The surface that this nanobody covers on its target, an arginyl-tRNA synthetase from Altibacter, is made of a helix, neighbouring strands and the loops around them. All the structures and binding effects described here come from a prediction model, and none from an experiment at the bench.

The target sequence is: MILNVSYNNKAITKQIDEELGKPFTLKERIKQQGIGSPRLVITDCSLHLHNLLILDSNRNVCNIELRPKGIIVGFRSLLESYALVIPFYKLVLYKGKAEEYSVYRDDYYVKVLARSKDTAIHAFMLKVLNAKAKALPTRLEDP

The starting nanobody is: QVQLQESGGGLVQAGGSLRLSCAASGNIFSNDELGWYRQAPGKEREFVAAIFDEEIIIYADSVKGRFTISRDNAKNTVYLQMNSLKPEDTAVYYCASLSRGYWGQGTQVTVSS

Computed backbone of the complex, before any changes:
């Protein structure tokens, strides 16, 4: 689900906070050595994101921010800011063979460039996977 | 369904070495990430090492230079070579595919002084 976050709408902020938890405190961000990705180059995306991005011919870029219960994929189009909101229980994140990471919430997705030498991107994606695993119960033998 | 089976744990003296294996059964692809995690008694499970493919390997700072992760896609197996073992490395070691949400049952590693 994609939300327009340009205008500090209280209902949108509340919706994001309810689904993902409130933003991390400064202490928590320091402990995690940051909670945001480098700038990511979008290589592919689902139709809804595509229709927003083609309106702005400048760059297809996004960033990812960690929240206690999920992630936000942030991007801009025509001076407006959008958020793809993904709770951990709906997040599918994996690396493909095409030097990219794939990030899904149901039918919404974004794929981002990640070359072998982009160590900061790989470290961030692993941080997301670890945060998801910590937030969700163990699947094979829950006591 | 994917099952992950760890082996190779045991008792070893400080300074010694062990090699852990994680055999995957089921539909695991060569580009699926696999990792090692450990949990000491009374502590939270912590990251040790992960391998996405042969070029992309990430280690926790506490094990960098001592542990080596590798994979053999023909055998569907991931290895953790642990050298220069310390008592602080004592834990149950788990193999996992975080992107797929699968965990092994764990193998005990005990490093005595």
């Amino acid at each position: 689900m994609i939300l327009n976050v340009s205008y500090n709408n209280k209902a949108i902020t509340k919706q994001i906070d309810e689904e993902l938890g409130k933003p991390f405190t400064l202490k928590e961000r320091i402990k995690q050595q940051g909670i945001g990705s480098p700038r990511l180059v979008i290589t592919d995306c689902s139709l809804h994101l595509h229709n927003l991005l083609i309106l702005d011919s400048n760059r297809n870029v996004c960033n990812i921010e960690l929240r206690p219960k999920g992630i936000i994929v942030g991007f801009r189009s025509l001076l407006e800011s959008y958020a793809l909101v993904i709770p951990f229980y709906k997040l599918v994140l994996y690396k493909g063979k095409a030097e990219e990471y794939s990030v899904y919430r149901d039918d919404y997705y974004v794929k981002v460039l990640a070359r072998s030498k982009d160590t900061a991107i790989h470290a961030f994606m692993l941080k997301v996977l670890n945060a998801k695993a910590k937030a969700l119960p163990t699947r094979l033998e829950d006591p | 369904q994917v099952q992950l089976q760890e082996s190779g744990g045991g008792l070893v003296q400080a300074g010694g070495s062990l090699r852990l294996s994680c055999a995957a059964s089921g539909n695991i692809f060569s580009n699926d990430e696999l990792g090692w995690y450990r949990q000491a008694p009374g502590k939270e499970r912590e990251f040790v090492a992960a391998i996405f493919d042969e070029e992309i390997i990430i280690y926790a700072d506490s094990v960098k230079g001592r542990f080596t992760i590798s994979r053999d896609n023909a055998k569907n197996t991931v290895y953790l070579q642990m050298n220069s073992l310390k008592p602080e490395d004592t834990a149950v070691y788990y193999c996992a595919s975080l992107s797929r949400g699968y965990w092994g049952q764990g193998t005990q590693v005990t490093v005595s002084s």

Residues are numbered sequentially along each chain, with no antibody numbering scheme. At the outset, the binder's CDR2 lies against target K95, Y101, S116, H122 and L126, while CDR3 meets Y94, L129, N130 and A133, and CDR1 reaches K95 and K97. Each mutant is made from the best design so far, the parent, and is compared with it.

What does D32->N do in the binder's CDR1, where the aspartate makes no lasting contact with the target? The modelled interaction gets stronger, and this mutant becomes the parent. The asparagine finds no steady partner either, while binder N31 loses its contact with target K97 and binder D53 loses its salt bridge to K95. Removing a negative charge may help, but the contacts do not explain the gain.

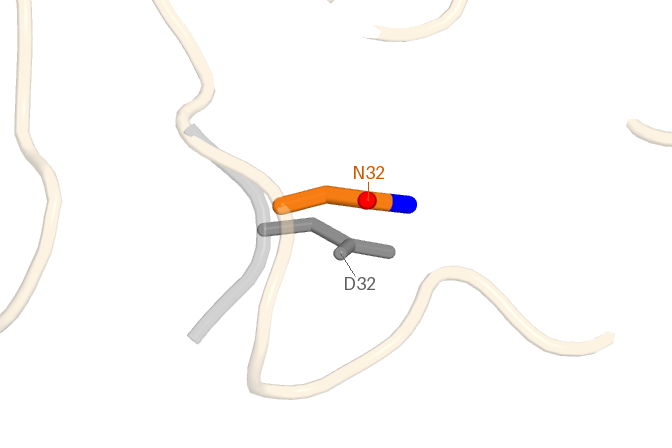
D32->N is shown with no target residue near enough to draw, in close-up colours of gray for the old side chain, orange for the new one and blue for the target. Only one of the repeated predictions is pictured each time, with dashes for its possible hydrogen bonds; some don't hold up in repeat predictions, and the text doesn't count them.

What about F52->I/L98->M, where the CDR2 phenylalanine rests against target K95 and Y101, and the CDR3 leucine against L129 and N130? The pair is expected to reduce affinity sharply, so the parent stays. The model can no longer place the binder with confidence. Both replacements reshape hydrophobic side chains at the interface, and since they come together, we cannot assign the damage to either.

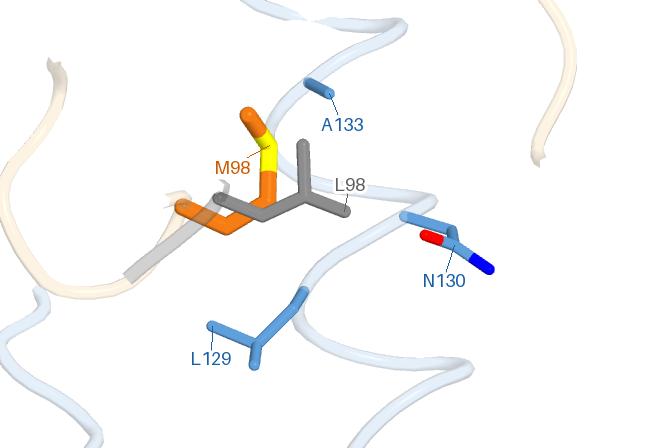
The L98->M replacement is seen beside target L129, N130 and A133.

How does the binder respond to R100->E, a charge reversal at a CDR3 arginine with no steady hold on the target? The modelled interaction gets much weaker, and the arginine is kept. The glutamate also lacks a stable partner. Elsewhere, binder Y37 gains a hydrogen bond to target N130, E44 a salt bridge to K134, and F52 a contact with L126. These additions cannot account for the loss, which may instead reflect the changed charge or an effect on the loop's shape.

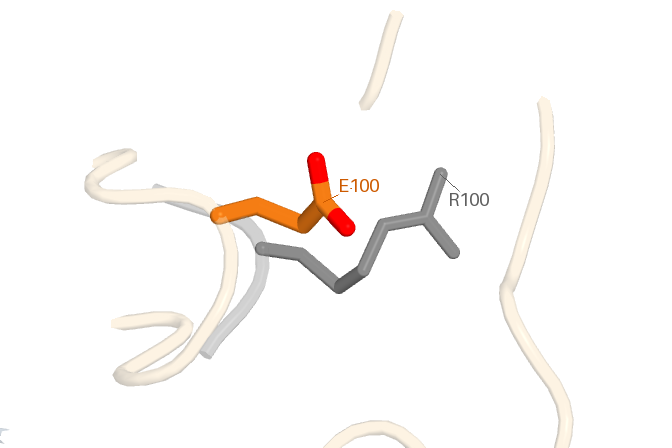
R100->E appears alone, with no target residue close enough to be included.

What follows from D53->S in CDR2, where the aspartate now only grazes target K95? This replacement is expected to enhance affinity and is carried forward. The serine makes no persistent contact, so no new bond explains the result. With its salt bridge already gone, the aspartate may have been a charge at the edge of the interface that earned little in return.

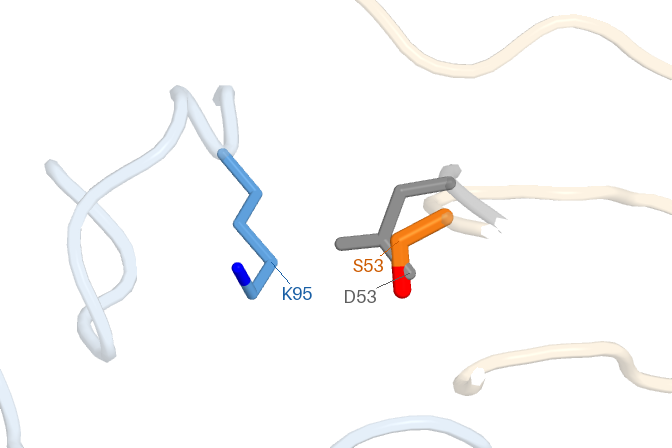
D53->S is drawn next to target K95.

How does L98->R fare, given that the binder's leucine sits against L129 and N130 on the target helix? Predicted affinity falls steeply, and the parent is unchanged. No reliable bound arrangement emerges for the mutant. A long, charged side chain is probably a poor match for a place where leucine covers another leucine, since burying a charge means stripping away its water.

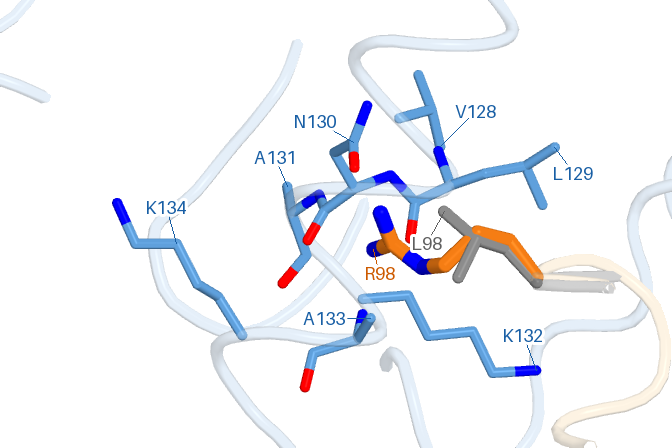
L98->R, with the mutant laid onto the parent's pose, is shown by target V128 through K134.

What happens with E33->I in CDR1, where the glutamate just brushes target L129? The modelled interaction strengthens, giving us a new parent. The isoleucine packs against L93, K95 and L129, and the binder shifts on the target. Binder N31 now touches Y94 and forms a backbone-to-backbone hydrogen bond with K95, and binder Y37 hydrogen bonds to N130. In exchange, binder A50 leaves L126, and F52 and I56 leave K95. The likely benefit is that a nonpolar side chain suits two leucines and the hydrocarbon stem of a lysine better than a carboxylate does.

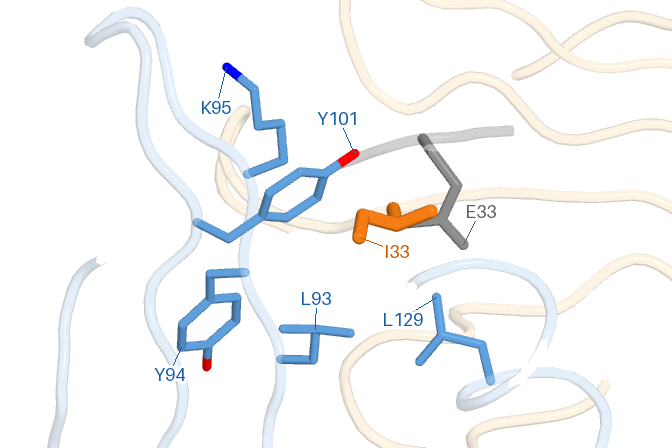
E33->I is shown among target L93, Y94, K95, Y101 and L129.

And I33->D, which exchanges that isoleucine, nestled against target L93, K95 and L129, for a short acid? It is expected to reduce affinity greatly, so isoleucine remains. The prediction settles on no trustworthy pose. One might imagine aspartate pairing with K95, but both acids tried here do worse than isoleucine, which suggests that this spot is essentially hydrophobic.

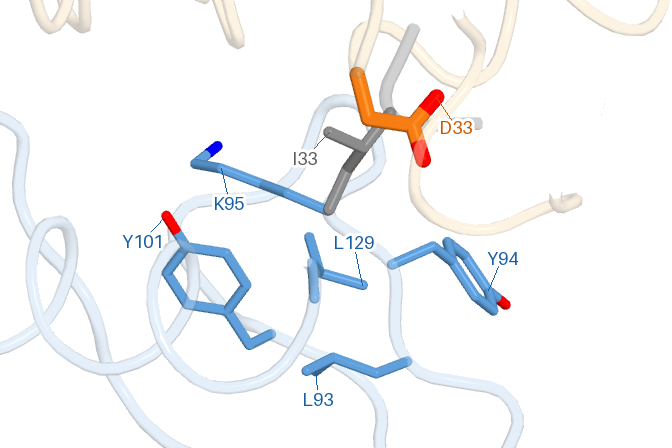
I33->D is pictured with target L93, Y94, K95, Y101 and L129 around it.

What is the effect of E55->D, shortening the CDR2 glutamate that hydrogen bonds to target S116? The modelled interaction stays about the same, and the parent is retained. Aspartate, one carbon shorter, only just reaches S116. The hydrogen bond seems to be worth little, perhaps because water can satisfy both partners equally well.

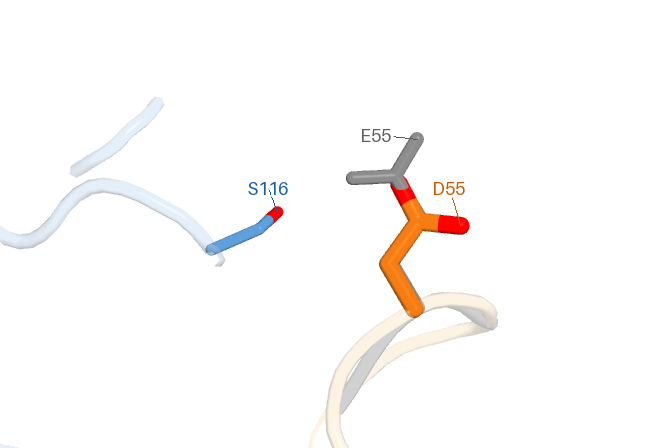
E55->D is drawn alongside target S116.

What comes of I56->V, trimming a CDR2 side chain that leans on target S116 and H122? Expected affinity is essentially unchanged, and isoleucine stays. Valine touches the same two residues, so the extra carbon of isoleucine appears dispensable.

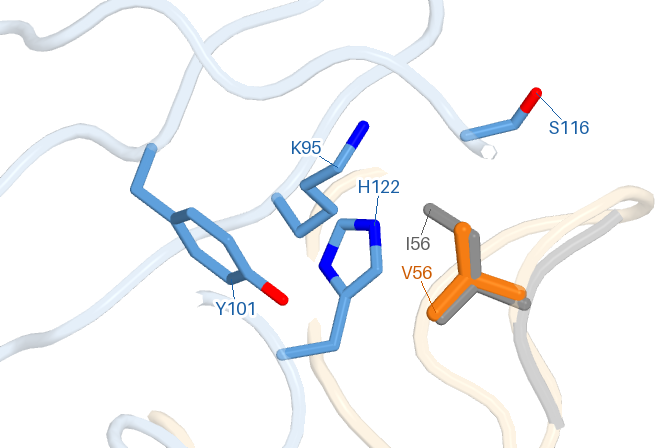
I56->V is seen with target K95, Y101, S116 and H122.

How about F52->L, now that the binder's phenylalanine lies across target Y101, L126 and L129? The modelled interaction gets weaker, and the replacement is dropped. Leucine keeps the contact with Y101 but loses both helix leucines. It seems that being hydrophobic is not enough here, and that the ring has the reach and shape to join strand to helix.

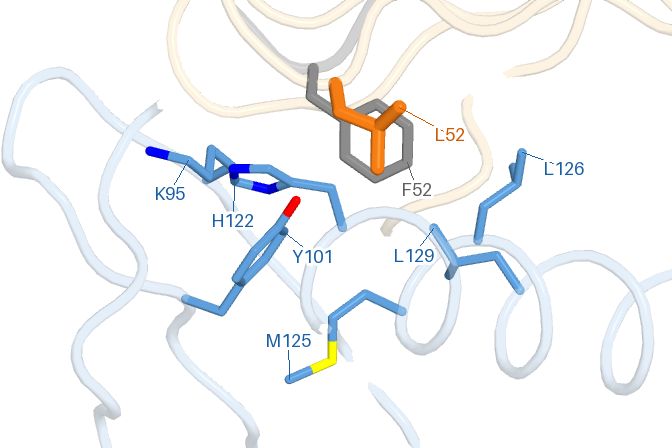
F52->L is shown amid target K95, Y101, H122, M125, L126 and L129.

What does F52->K make of the same position, where the parent's ring contacts target Y101, L126 and L129? A large drop in affinity is predicted, and phenylalanine is kept. The binder adopts a different pose, in which the lysine has no steady contact. The original site probably cannot accommodate a charged amine among its nonpolar side chains.

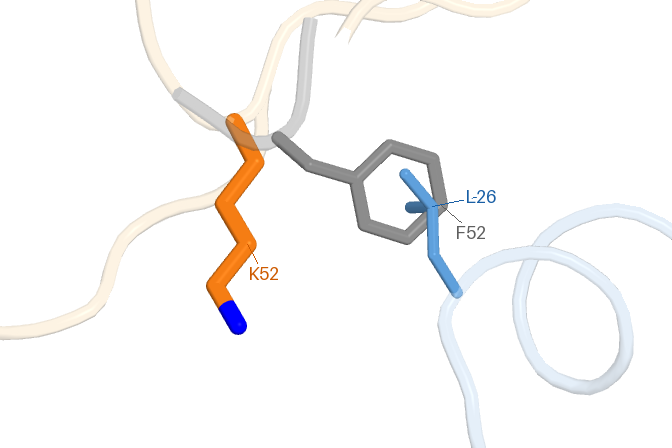
F52->K, with the parent laid onto the mutant's pose, is drawn near target L26.

What should we expect from F29->L/I58->F, where the CDR1 phenylalanine has no regular target contact and the CDR2 isoleucine rests on H122 and L126? Together they are expected to enhance affinity, and both pass into the parent. Binder L29 still has no steady contact, whereas F58 covers H122, A123 and L126, and binder F52 adds M125 to its partners. A broader ring lying along the helix is a plausible explanation, but neither replacement is tested alone, so the credit belongs to the pair.

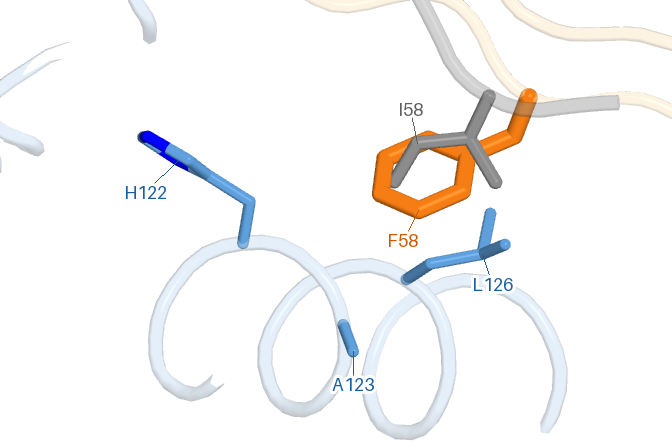
The I58->F replacement is shown against target H122, A123 and L126.

How does L98->I turn out, swapping the CDR3 leucine that touches target L129 for its isomer? The modelled interaction weakens, so leucine stays. Isoleucine touches L129, K132 and A133, and binder I33 and S99 pick up contacts with L93. However, S99 loses its backbone-to-backbone hydrogen bond with L93 and its packing against Y94. Branching closer to the backbone may pull the loop out of line with the target strand, at a cost that the added contacts do not repay.

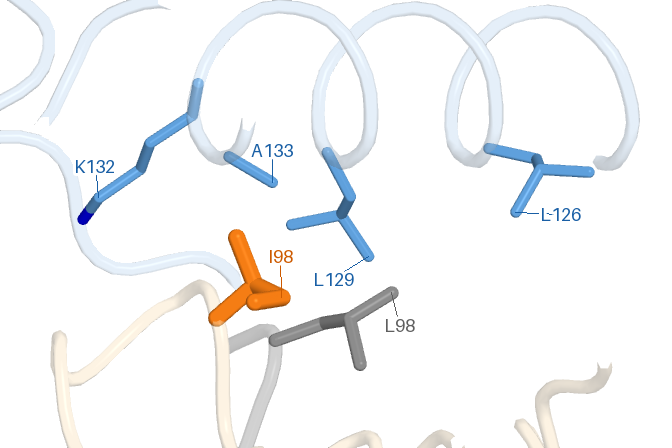
L98->I is drawn with target L126, L129, K132 and A133.

What results from F52->W, enlarging the binder ring that now meets target Y101, M125, L126 and L129? The modelled interaction becomes far weaker, and the parent stands. Tryptophan keeps Y101, M125 and L129 but trades L126 for K95, and binder E44 gains a salt bridge to K134. Meanwhile, binder N31 and N32 both lose Y94, and the backbone hydrogen bond between N31 and K95 disappears. The larger ring probably pushes CDR1 off the target. Taken with leucine and lysine, this suggests a site closely fitted to phenylalanine.

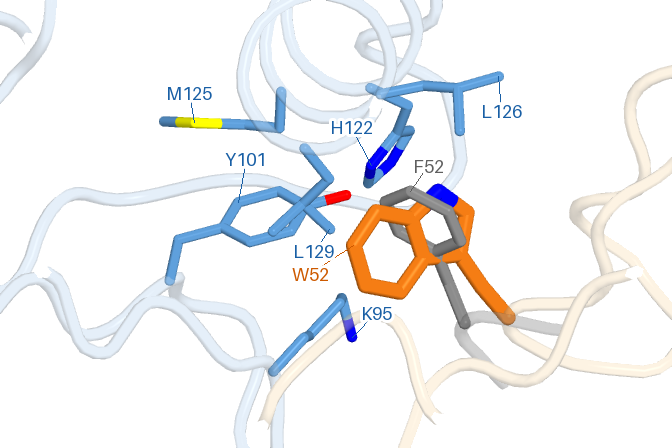
F52->W is pictured among target K95, Y101, H122, M125, L126 and L129.

What does E55->N do, putting a neutral amide in place of the binder glutamate that hydrogen bonds to target S116? Predicted affinity holds roughly level, and glutamate is retained. Asparagine has no lasting contact, while binder Q105, far along the chain, gains one with target L140. As with aspartate, giving up the bond to S116 seems to cost little.

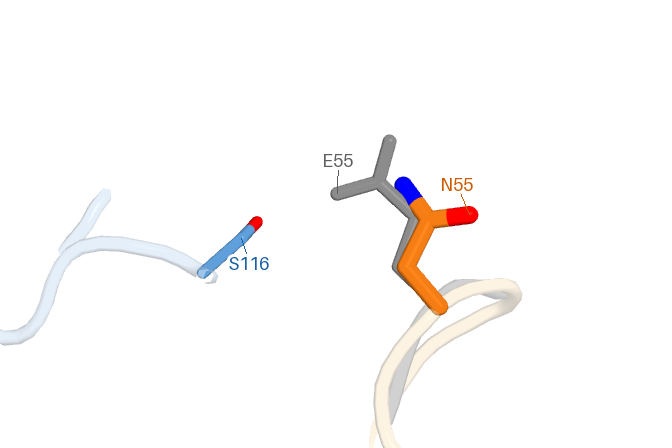
E55->N is shown beside target S116.

The best design overall therefore carries F29->L/D32->N/E33->I/D53->S/I58->F. Its modelled interaction is much stronger than that of the starting nanobody, and its interface is predicted with confidence.

Its sequence is: QVQLQESGGGLVQAGGSLRLSCAASGNILSNNILGWYRQAPGKEREFVAAIFSEEIIFYADSVKGRFTISRDNAKNTVYLQMNSLKPEDTAVYYCASLSRGYWGQGTQVTVSS

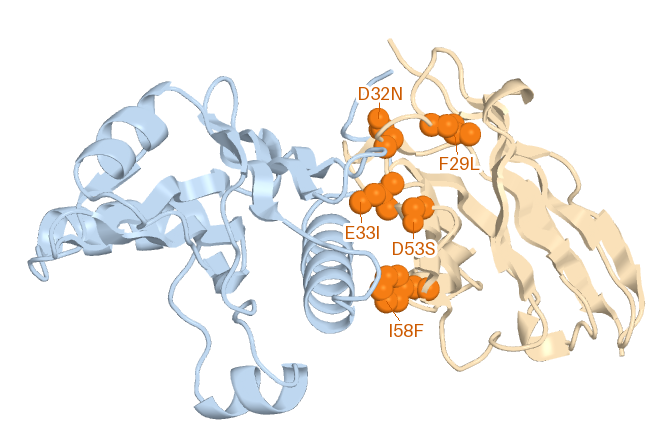
The whole final complex shows the target in pale blue and the binder in pale orange, with orange spheres for the side chains that differ from the start.

What, then, does this target want from a binder? The predictions favor well-fitted nonpolar side chains over the patch around target Y101, M125, L126 and L129. That means isoleucine at binder position 33, phenylalanine at 52 and leucine at 98. Phenylalanine at 58 extends the coverage along H122, A123 and L126, though its support comes only in company with L29.

Around this core, the model favors keeping the backbone hydrogen bonds from binder N31 to target K95 and from binder S99 to target L93. Binder N32 and R100 end up against Y94, and framework residues Y37, R45, F47 and W103 through Q105 add contacts along the helix and at T138 and R139, although these framework positions are never varied. Binder position 55 tolerates aspartate or asparagine, and 56 tolerates valine.

The predictions favor neutral residues over aspartate at binder positions 32 and 53, and argue against acids at 33 and 100, lysine at 52 and arginine at 98. They also warn against assuming that one hydrophobic side chain can stand in for another, since leucine or tryptophan at 52 and isoleucine at 98 are each expected to reduce affinity.